Q: What chemical problem does this site pose?

A: The target, an RNA-binding protein from Pedobacter frigoris, presents a helix and an adjoining loop and strand where hydrophobic side chains lie among acidic ones. A binder must cover the former without stranding the latter away from water. All structures and outcomes here are predictions, not measurements.

Q: The target sequence is: MVKLHVVGFPSHFGEIELLELFSLYVIVDDLYFVTDRNTGLKLGYAFVGLKDEIAADRAIANINGSMIGRNKLKVSLAITRSSK

The starting binder is a nanobody: QVQLQESGGGLVQAGGSLRLSCAASGYTSGIKLMGWYRQAPGKEREFVAAILSSGSTNYADSVKGRFTISRDNAKNTVYLQMNSLKPEDTAVYYCAASRVGGGVRTYWGQGTQVTVSS

Modelled complex:
Amino acid sequence: MVKLHVVGFPSHFGEIELLELFSLYVIVDDLYFVTDRNTGLKLGYAFVGLKDEIAADRAIANINGSMIGRNKLKVSLAITRSSK
Amino acid sequence: QVQLQESGGGLVQAGGSLRLSCAASGYTSGIKLMGWYRQAPGKEREFVAAILSSGSTNYADSVKGRFTISRDNAKNTVYLQMNSLKPEDTAVYYCAASRVGGGVRTYWGQGTQVTVSS
Repeated sequence: MVKLHVVGFPSHFGEIELLELFSLYVIVDDLYFVTDRNTGLKLGYAFVGLKDEIAADRAIANINGSMIGRNKLKVSLAITRSSK
Repeated sequence: QVQLQESGGGLVQAGGSLRLSCAASGYTSGIKLMGWYRQAPGKEREFVAAILSSGSTNYADSVKGRFTISRDNAKNTVYLQMNSLKPEDTAVYYCAASRVGGGVRTYWGQGTQVTVSS
């Protein structure tokens, strides 16, 4: 399993919206939102689990940098631990 | 917790048709997406088609216009109608089902062989 770090989606996006988006290009094995440990509020980040690096590369190539209204998506390999 | 059973694979001549079925059983509430992948020996696994519970469909470019995905929500069953089959369609076809509820979990079938002879 390869995990992707996903940010920049609209704040109203839930699991179904992200699943629909990624499922245009790949089959999603796992997906969850990052929440604040103390408040339980969503922090605007999600992780998407894919089967292999080929699926990950396809998802990044097709989704990273795309726009939803005014929101610009950023999709990257999670090996950088929320990047940087 | 979700079991997927594919059927309908087999040997067919080029230009022929096959219909694959995949039935989900077990804890099936919340399945929002069902779809198909395929893998030929020595080749990359590739997406084939997916259908959402809303009825929205997506296809890989290589199969668009030849393959049709459909579902029966009451039976938790997805179908792949494969027409105008080519030798390049030869692969193991895997069914997938994604449950949504507190995250996404995807379940996989064991696969069914499709062989298209020239």

How are designs compared?

A: Each is set against the parent sequence, the best design so far. Numbering runs sequentially along each chain, not by an antibody scheme, and all substitutions are in the binder.

Q: Might tyrosine in place of Lys32, tryptophan in place of Gly35 and isoleucine in place of Val104 be expected to weaken binding?

A: No; this design should bind better, and it becomes the parent sequence. In CDR1, Tyr32 rests on target Ile16, which lysine only grazed. Trp35 covers target Ser23 and Ile27 and hydrogen-bonds to the Ser23 backbone, where glycine offered almost nothing. In CDR3, Ile104 keeps target Leu19 but loses valine's packing and backbone hydrogen bond with Leu31. The aromatic rings plausibly bury more surface, though the three substitutions cannot be separated here.

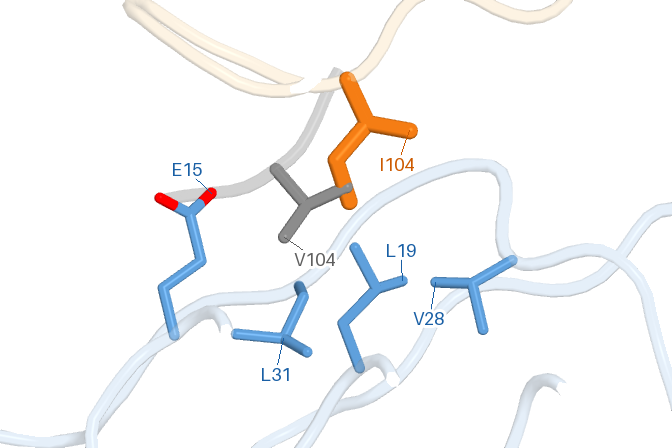
Isoleucine in place of Val104 near target Leu19, Val28 and Leu31, with the old side chain gray, the new one orange and target residues blue. These views use one predicted model apiece and draw its polar contacts as dashes; the text goes by what most predictions agree on, which may be fewer bonds.

Q: Is valine in place of Leu33 likely to gain or lose affinity?

A: It is likely to gain a great deal, and is carried forward. Leucine touched target Leu19 and Ser23; valine keeps only Ser23, while binder Tyr32 now reaches Leu19. The shorter side chain may let its neighbors settle closer.

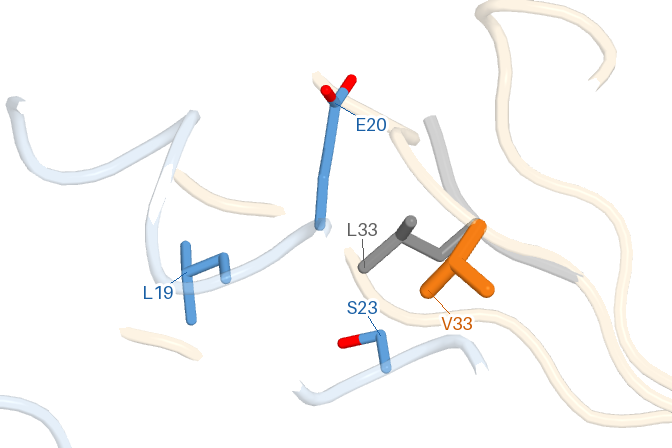
Valine in place of Leu33, with target Leu19, Glu20 and Ser23.

Q: What is the net effect of phenylalanine in place of Ile104?

A: A large predicted loss. The ring keeps isoleucine's contacts with target Leu19, Val28 and Asp30 and adds Leu31, but binder Tyr32, Ala50 and Leu52 each lose a contact with the helix. Its bulk may shift the binder out of position.

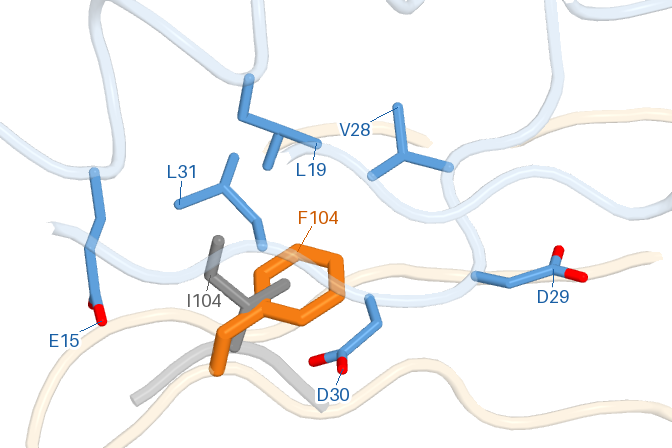
Phenylalanine in place of Ile104 near target Leu19, Val28, Asp30 and Leu31, with the old binder laid onto the new pose.

Q: Might isoleucine in place of Trp35 bind more poorly?

A: Yes, much poorer binding is expected, and no reliable pose emerges. Isoleucine is hydrophobic, but lacks both the broad ring that lay on target Ser23 and Ile27 and an NH for the backbone hydrogen bond.

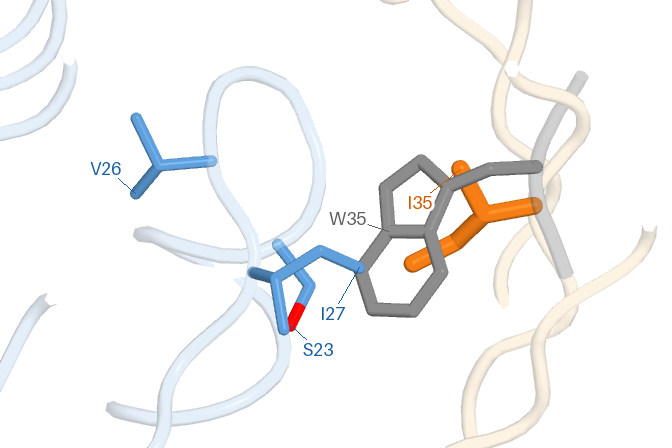
Isoleucine in place of Trp35, with target Ser23, Val26 and Ile27.

Q: Would valine in place of Leu52 gain or lose affinity?

A: Likely neither; affinity probably holds, and the parent sequence stays. This CDR2 residue keeps target Glu20 and Leu24 but loses Ser23. Binder Ser54 gains hydrogen bonds to Glu20, perhaps offsetting the packing lost here and at binder Tyr32 and Val100.

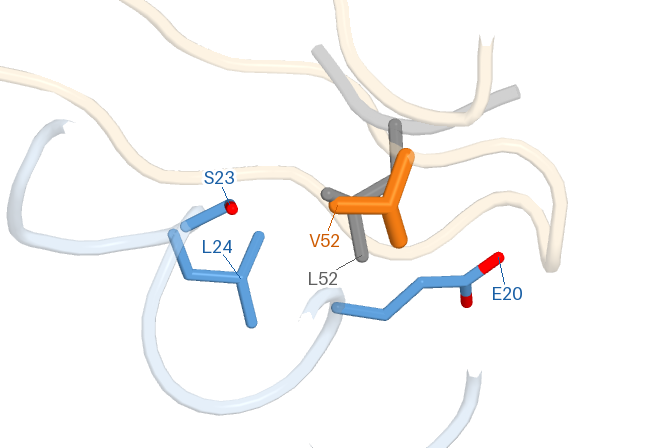
Valine in place of Leu52, with target Glu20, Ser23 and Leu24.

Q: What is the net effect of threonines in place of Tyr32 and Ser53?

A: A predicted loss. Tyrosine lay against target Ile16 and Leu19, whereas Thr32 merely brushes Leu19 and Glu20. Position 53 gives up only a faint touch on target Glu20, so the missing ring is the likelier cause.

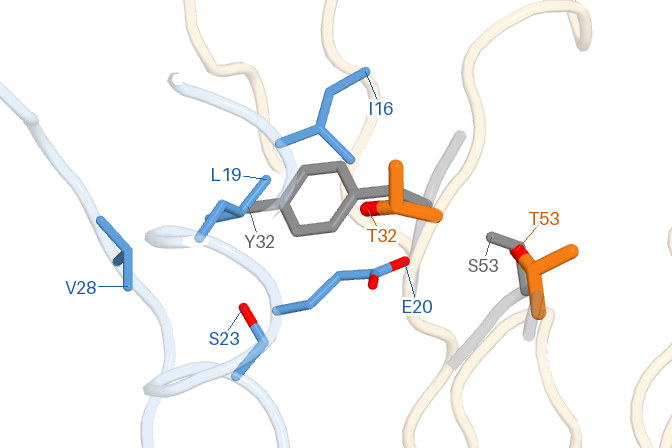
Threonines in place of Tyr32 and Ser53, with target Ile16, Leu19 and Glu20.

Q: Might arginines in place of Trp35 and Ile104, with valine in place of Thr57, weaken binding?

A: Yes, severely, according to the prediction, which finds no dependable pose. Thr57 hardly met target Leu24, but the other two positions faced largely nonpolar surface. Burying a charge by target Ile27 could be costly, though no substitution is isolated.

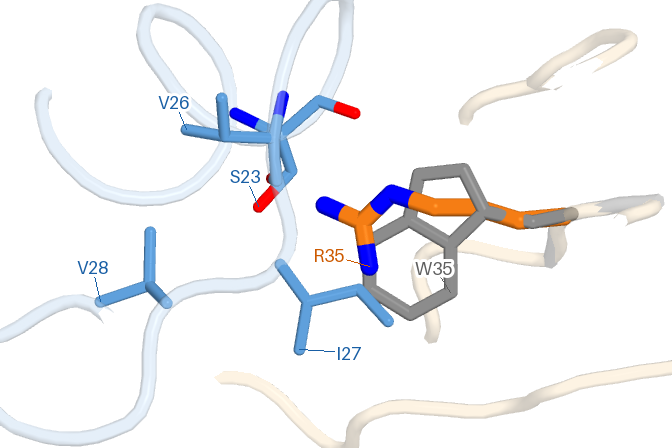
Arginine in place of Trp35, laid onto the earlier pose near target Ser23, Val26 and Ile27.

Q: Are arginines in place of Leu52 and Ser54, with phenylalanine in place of Ser53, likely to gain or lose affinity?

A: They are likely to lose much of it, and the binder cannot be placed with confidence. Leu52 sat against target Glu20, Ser23 and Leu24, while both serines skimmed Glu20. Arginine can pair with glutamate, but three large side chains may crowd CDR2.

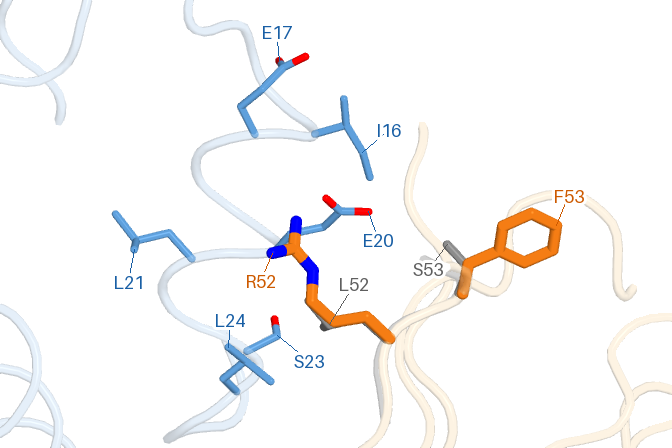
Arginine in place of Leu52 and phenylalanine in place of Ser53, laid onto the earlier pose near target Glu20, Ser23 and Leu24.

Q: What is the net effect of serine in place of Asn58 and glycine in place of Ser98?

A: A predicted gain, making this the parent sequence. Like asparagine, Ser58 hydrogen-bonds to the target Leu24 backbone and touches Leu24 and Tyr25. Gly98 gives up a marginal contact with target Ile27. Binder Phe47 now reaches Leu24 and Tyr25, and Tyr32 reaches Ser23. Smaller residues may allow a closer fit, but neither can be credited alone.

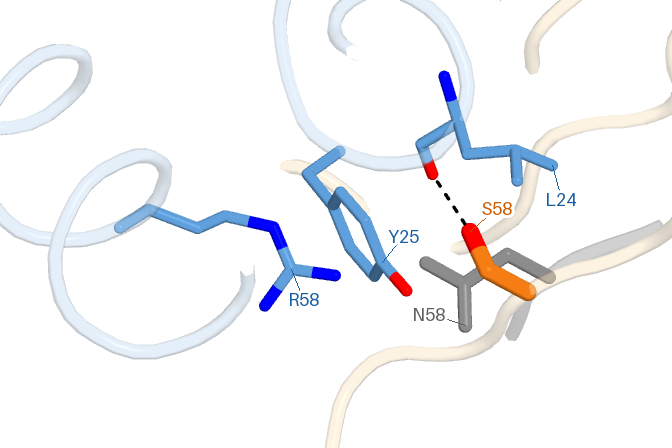
Serine in place of Asn58, with target Leu24, Tyr25 and Arg58.

Q: Might aspartate in place of Tyr32 bind more poorly?

A: Yes, far poorer binding is expected. Tyrosine covered target Ile16, Leu19 and Ser23 and hydrogen-bonded to Ser23. Aspartate loses all of this and sits near target Glu20, probably adding repulsion.

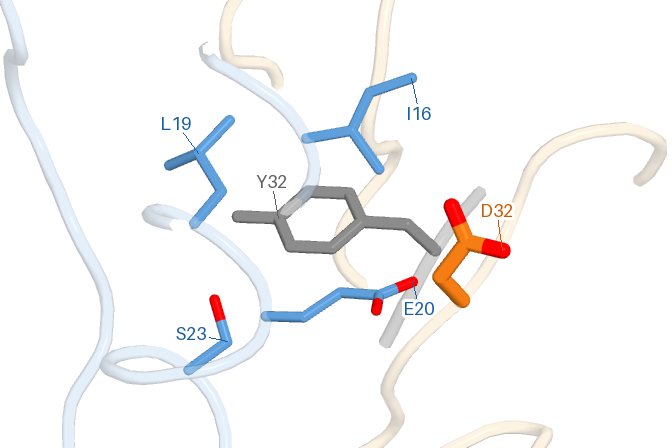
Aspartate in place of Tyr32, with target Ile16, Leu19, Glu20 and Ser23.

Q: Would leucine in place of Val33, glycine in place of Trp35 and tyrosine in place of Leu52 gain or lose affinity?

A: They would likely lose heavily, and the pose changes. Gly35 makes no lasting contact, and Leu33 moves from target Ser23 to Glu15 and Ile16. Tyr52 leaves target Glu20 and Leu24, meeting the target's own Tyr32 and hydrogen-bonding to Glu15 and the Phe33 backbone. These new contacts apparently cannot replace the old.

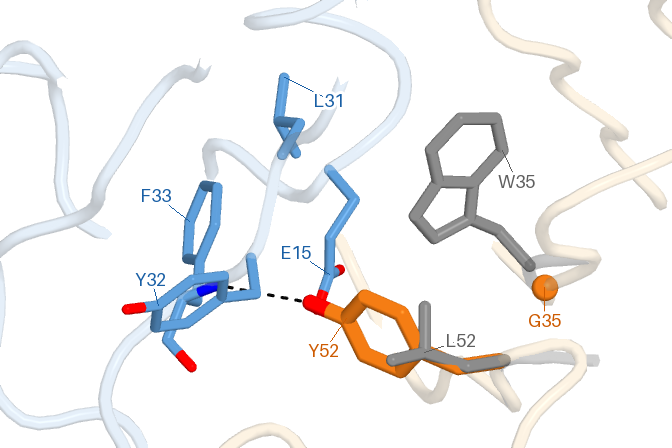
Tyrosine in place of Leu52 and glycine in place of Trp35, with target Glu15, Tyr32 and Phe33 and the old binder laid onto the new pose.

Q: What is the net effect of glycine in place of Trp35 alone?

A: A large predicted loss. Packing on target Ser23, Val26 and Ile27 vanishes along with the backbone hydrogen bond. This isolates the tryptophan and suggests that it anchors the interface.

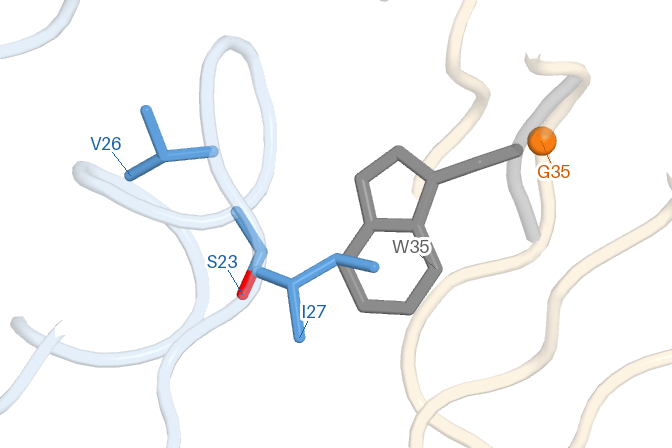
Glycine in place of Trp35, with target Ser23, Val26 and Ile27.

Q: Might proline in place of Tyr32 and glycine in place of Ser53 weaken binding?

A: Yes, much weaker binding is expected. Pro32 retains only target Leu19, dropping Ile16 and Ser23, and Gly53 loses a slight contact with target Glu20. Lost coverage may be responsible, though both substitutions also alter backbone flexibility.

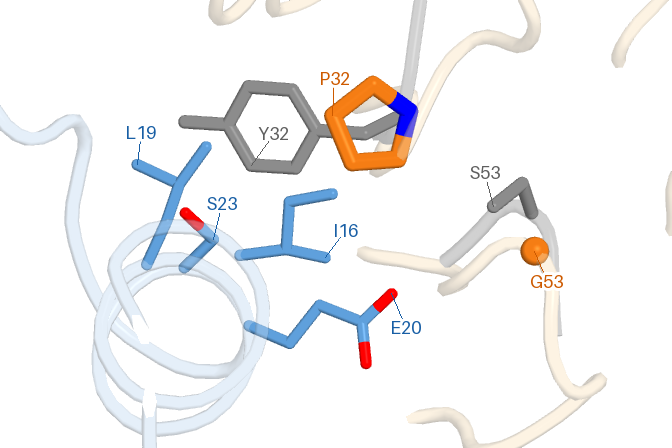
Proline in place of Tyr32 and glycine in place of Ser53, with target Ile16, Leu19, Glu20 and Ser23.

Q: Is arginine in place of Ile104 likely to gain or lose affinity?

A: Likely neither; affinity probably holds, and the parent sequence is kept. Contacts with target Leu19, Val28 and Asp30 disappear, but binder Arg105 gains a salt bridge with target Glu15, which may compensate. Flexible arginine can perhaps turn toward water, whereas phenylalanine stayed in the interface.

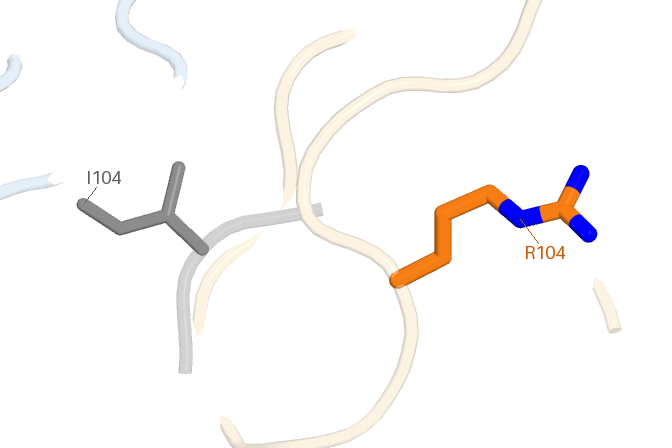
Arginine in place of Ile104, with the old binder laid onto the new pose and no target residue close enough to draw.

Q: What is the net effect of leucine in place of Val33, asparagine in place of Trp35 and glutamine in place of Ala50?

A: A large predicted loss, with no trustworthy pose. The original residues covered target Ser23, Leu24, Val26 and Ile27. Asparagine can donate a hydrogen bond but offers little surface, and glutamine may crowd Leu24. Losing the tryptophan could suffice to explain it.

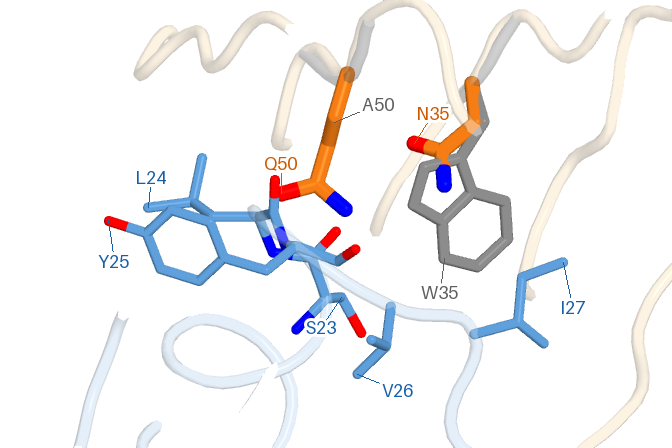
Asparagine in place of Trp35 and glutamine in place of Ala50, laid onto the earlier pose near target Ser23, Leu24 and Ile27.

Q: Might histidines in place of Ser53 and Ile104, with phenylalanine in place of Ser58, bind more poorly?

A: Yes, far poorer binding is expected. Phe58 still touches target Leu24 but loses the backbone hydrogen bond and Tyr25, and binder Phe47 parts from both residues. His104 keeps target Leu19 and Val28 but not Asp30, while His53 makes no stable contact. Crowding at 58 is one possible cause.

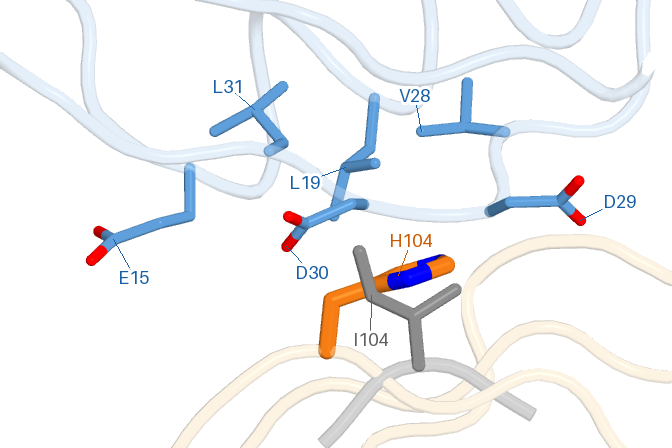
Histidine in place of Ile104, with target Leu19, Val28 and Asp30.

Q: Would alanine in place of Tyr32, leucine in place of Val33 and arginine in place of Ile104 gain or lose affinity?

A: A large loss is likely, and no credible pose is found. Arg104 was tolerated alone, so suspicion falls on CDR1, where alanine removes the ring covering target Ile16, Leu19 and Ser23, and leucine reverses an earlier gain.

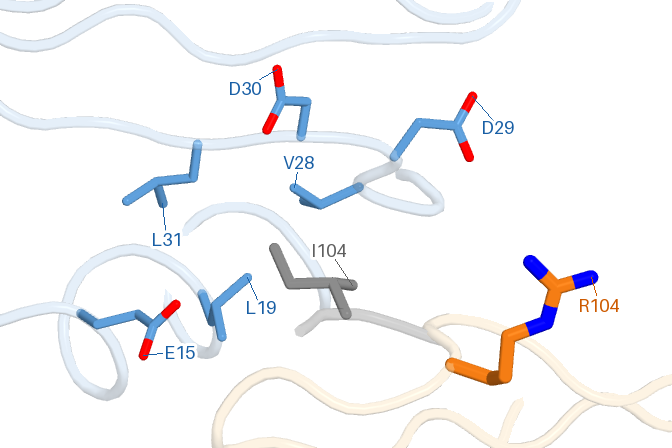
Arginine in place of Ile104, laid onto the earlier pose near target Leu19, Val28 and Asp30.

Q: Which design is best overall?

A: The one with Tyr32, Val33, Trp35, Ser58, Gly98 and Ile104. Its interface is confidently modelled, and it is predicted to bind far better than the start: QVQLQESGGGLVQAGGSLRLSCAASGYTSGIYVMWWYRQAPGKEREFVAAILSSGSTSYADSVKGRFTISRDNAKNTVYLQMNSLKPEDTAVYYCAAGRVGGGIRTYWGQGTQVTVSS

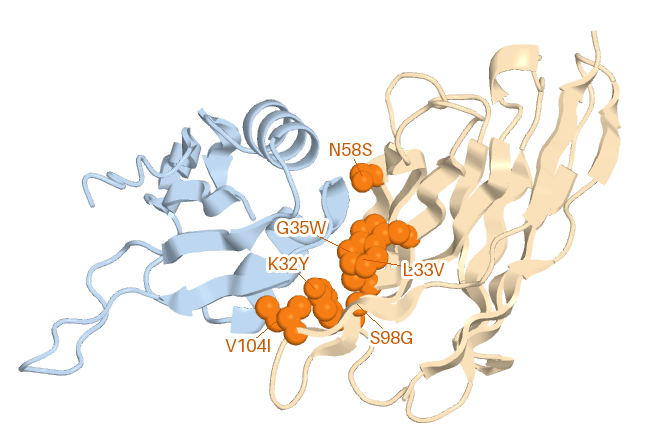
The final complex, with the target pale blue, the binder pale orange and side chains that differ from the start as orange spheres.

Q: What does this target want from a binder?

A: The predictions favor two aromatic anchors: Trp35 over target Ser23, Val26 and Ile27, and Tyr32 over target Ile16, Leu19 and Ser23, each also making a hydrogen bond. Between them, valine suits position 33 better than leucine.

Around that core, the favored design has leucine at 52, where valine also serves, alanine at 50, and a small hydrogen-bonding residue at 58, all against target Leu24. Framework Phe47 joins them, while binder Tyr37, Thr106 and Trp108 surround target Ile27. Position 104 accepts isoleucine or arginine.

The predictions argue against replacing either anchor, placing an acid at 32 near target Glu20, or putting phenylalanine at 104. Bulky CDR2 residues also look unfavorable, although they appear only alongside other substitutions.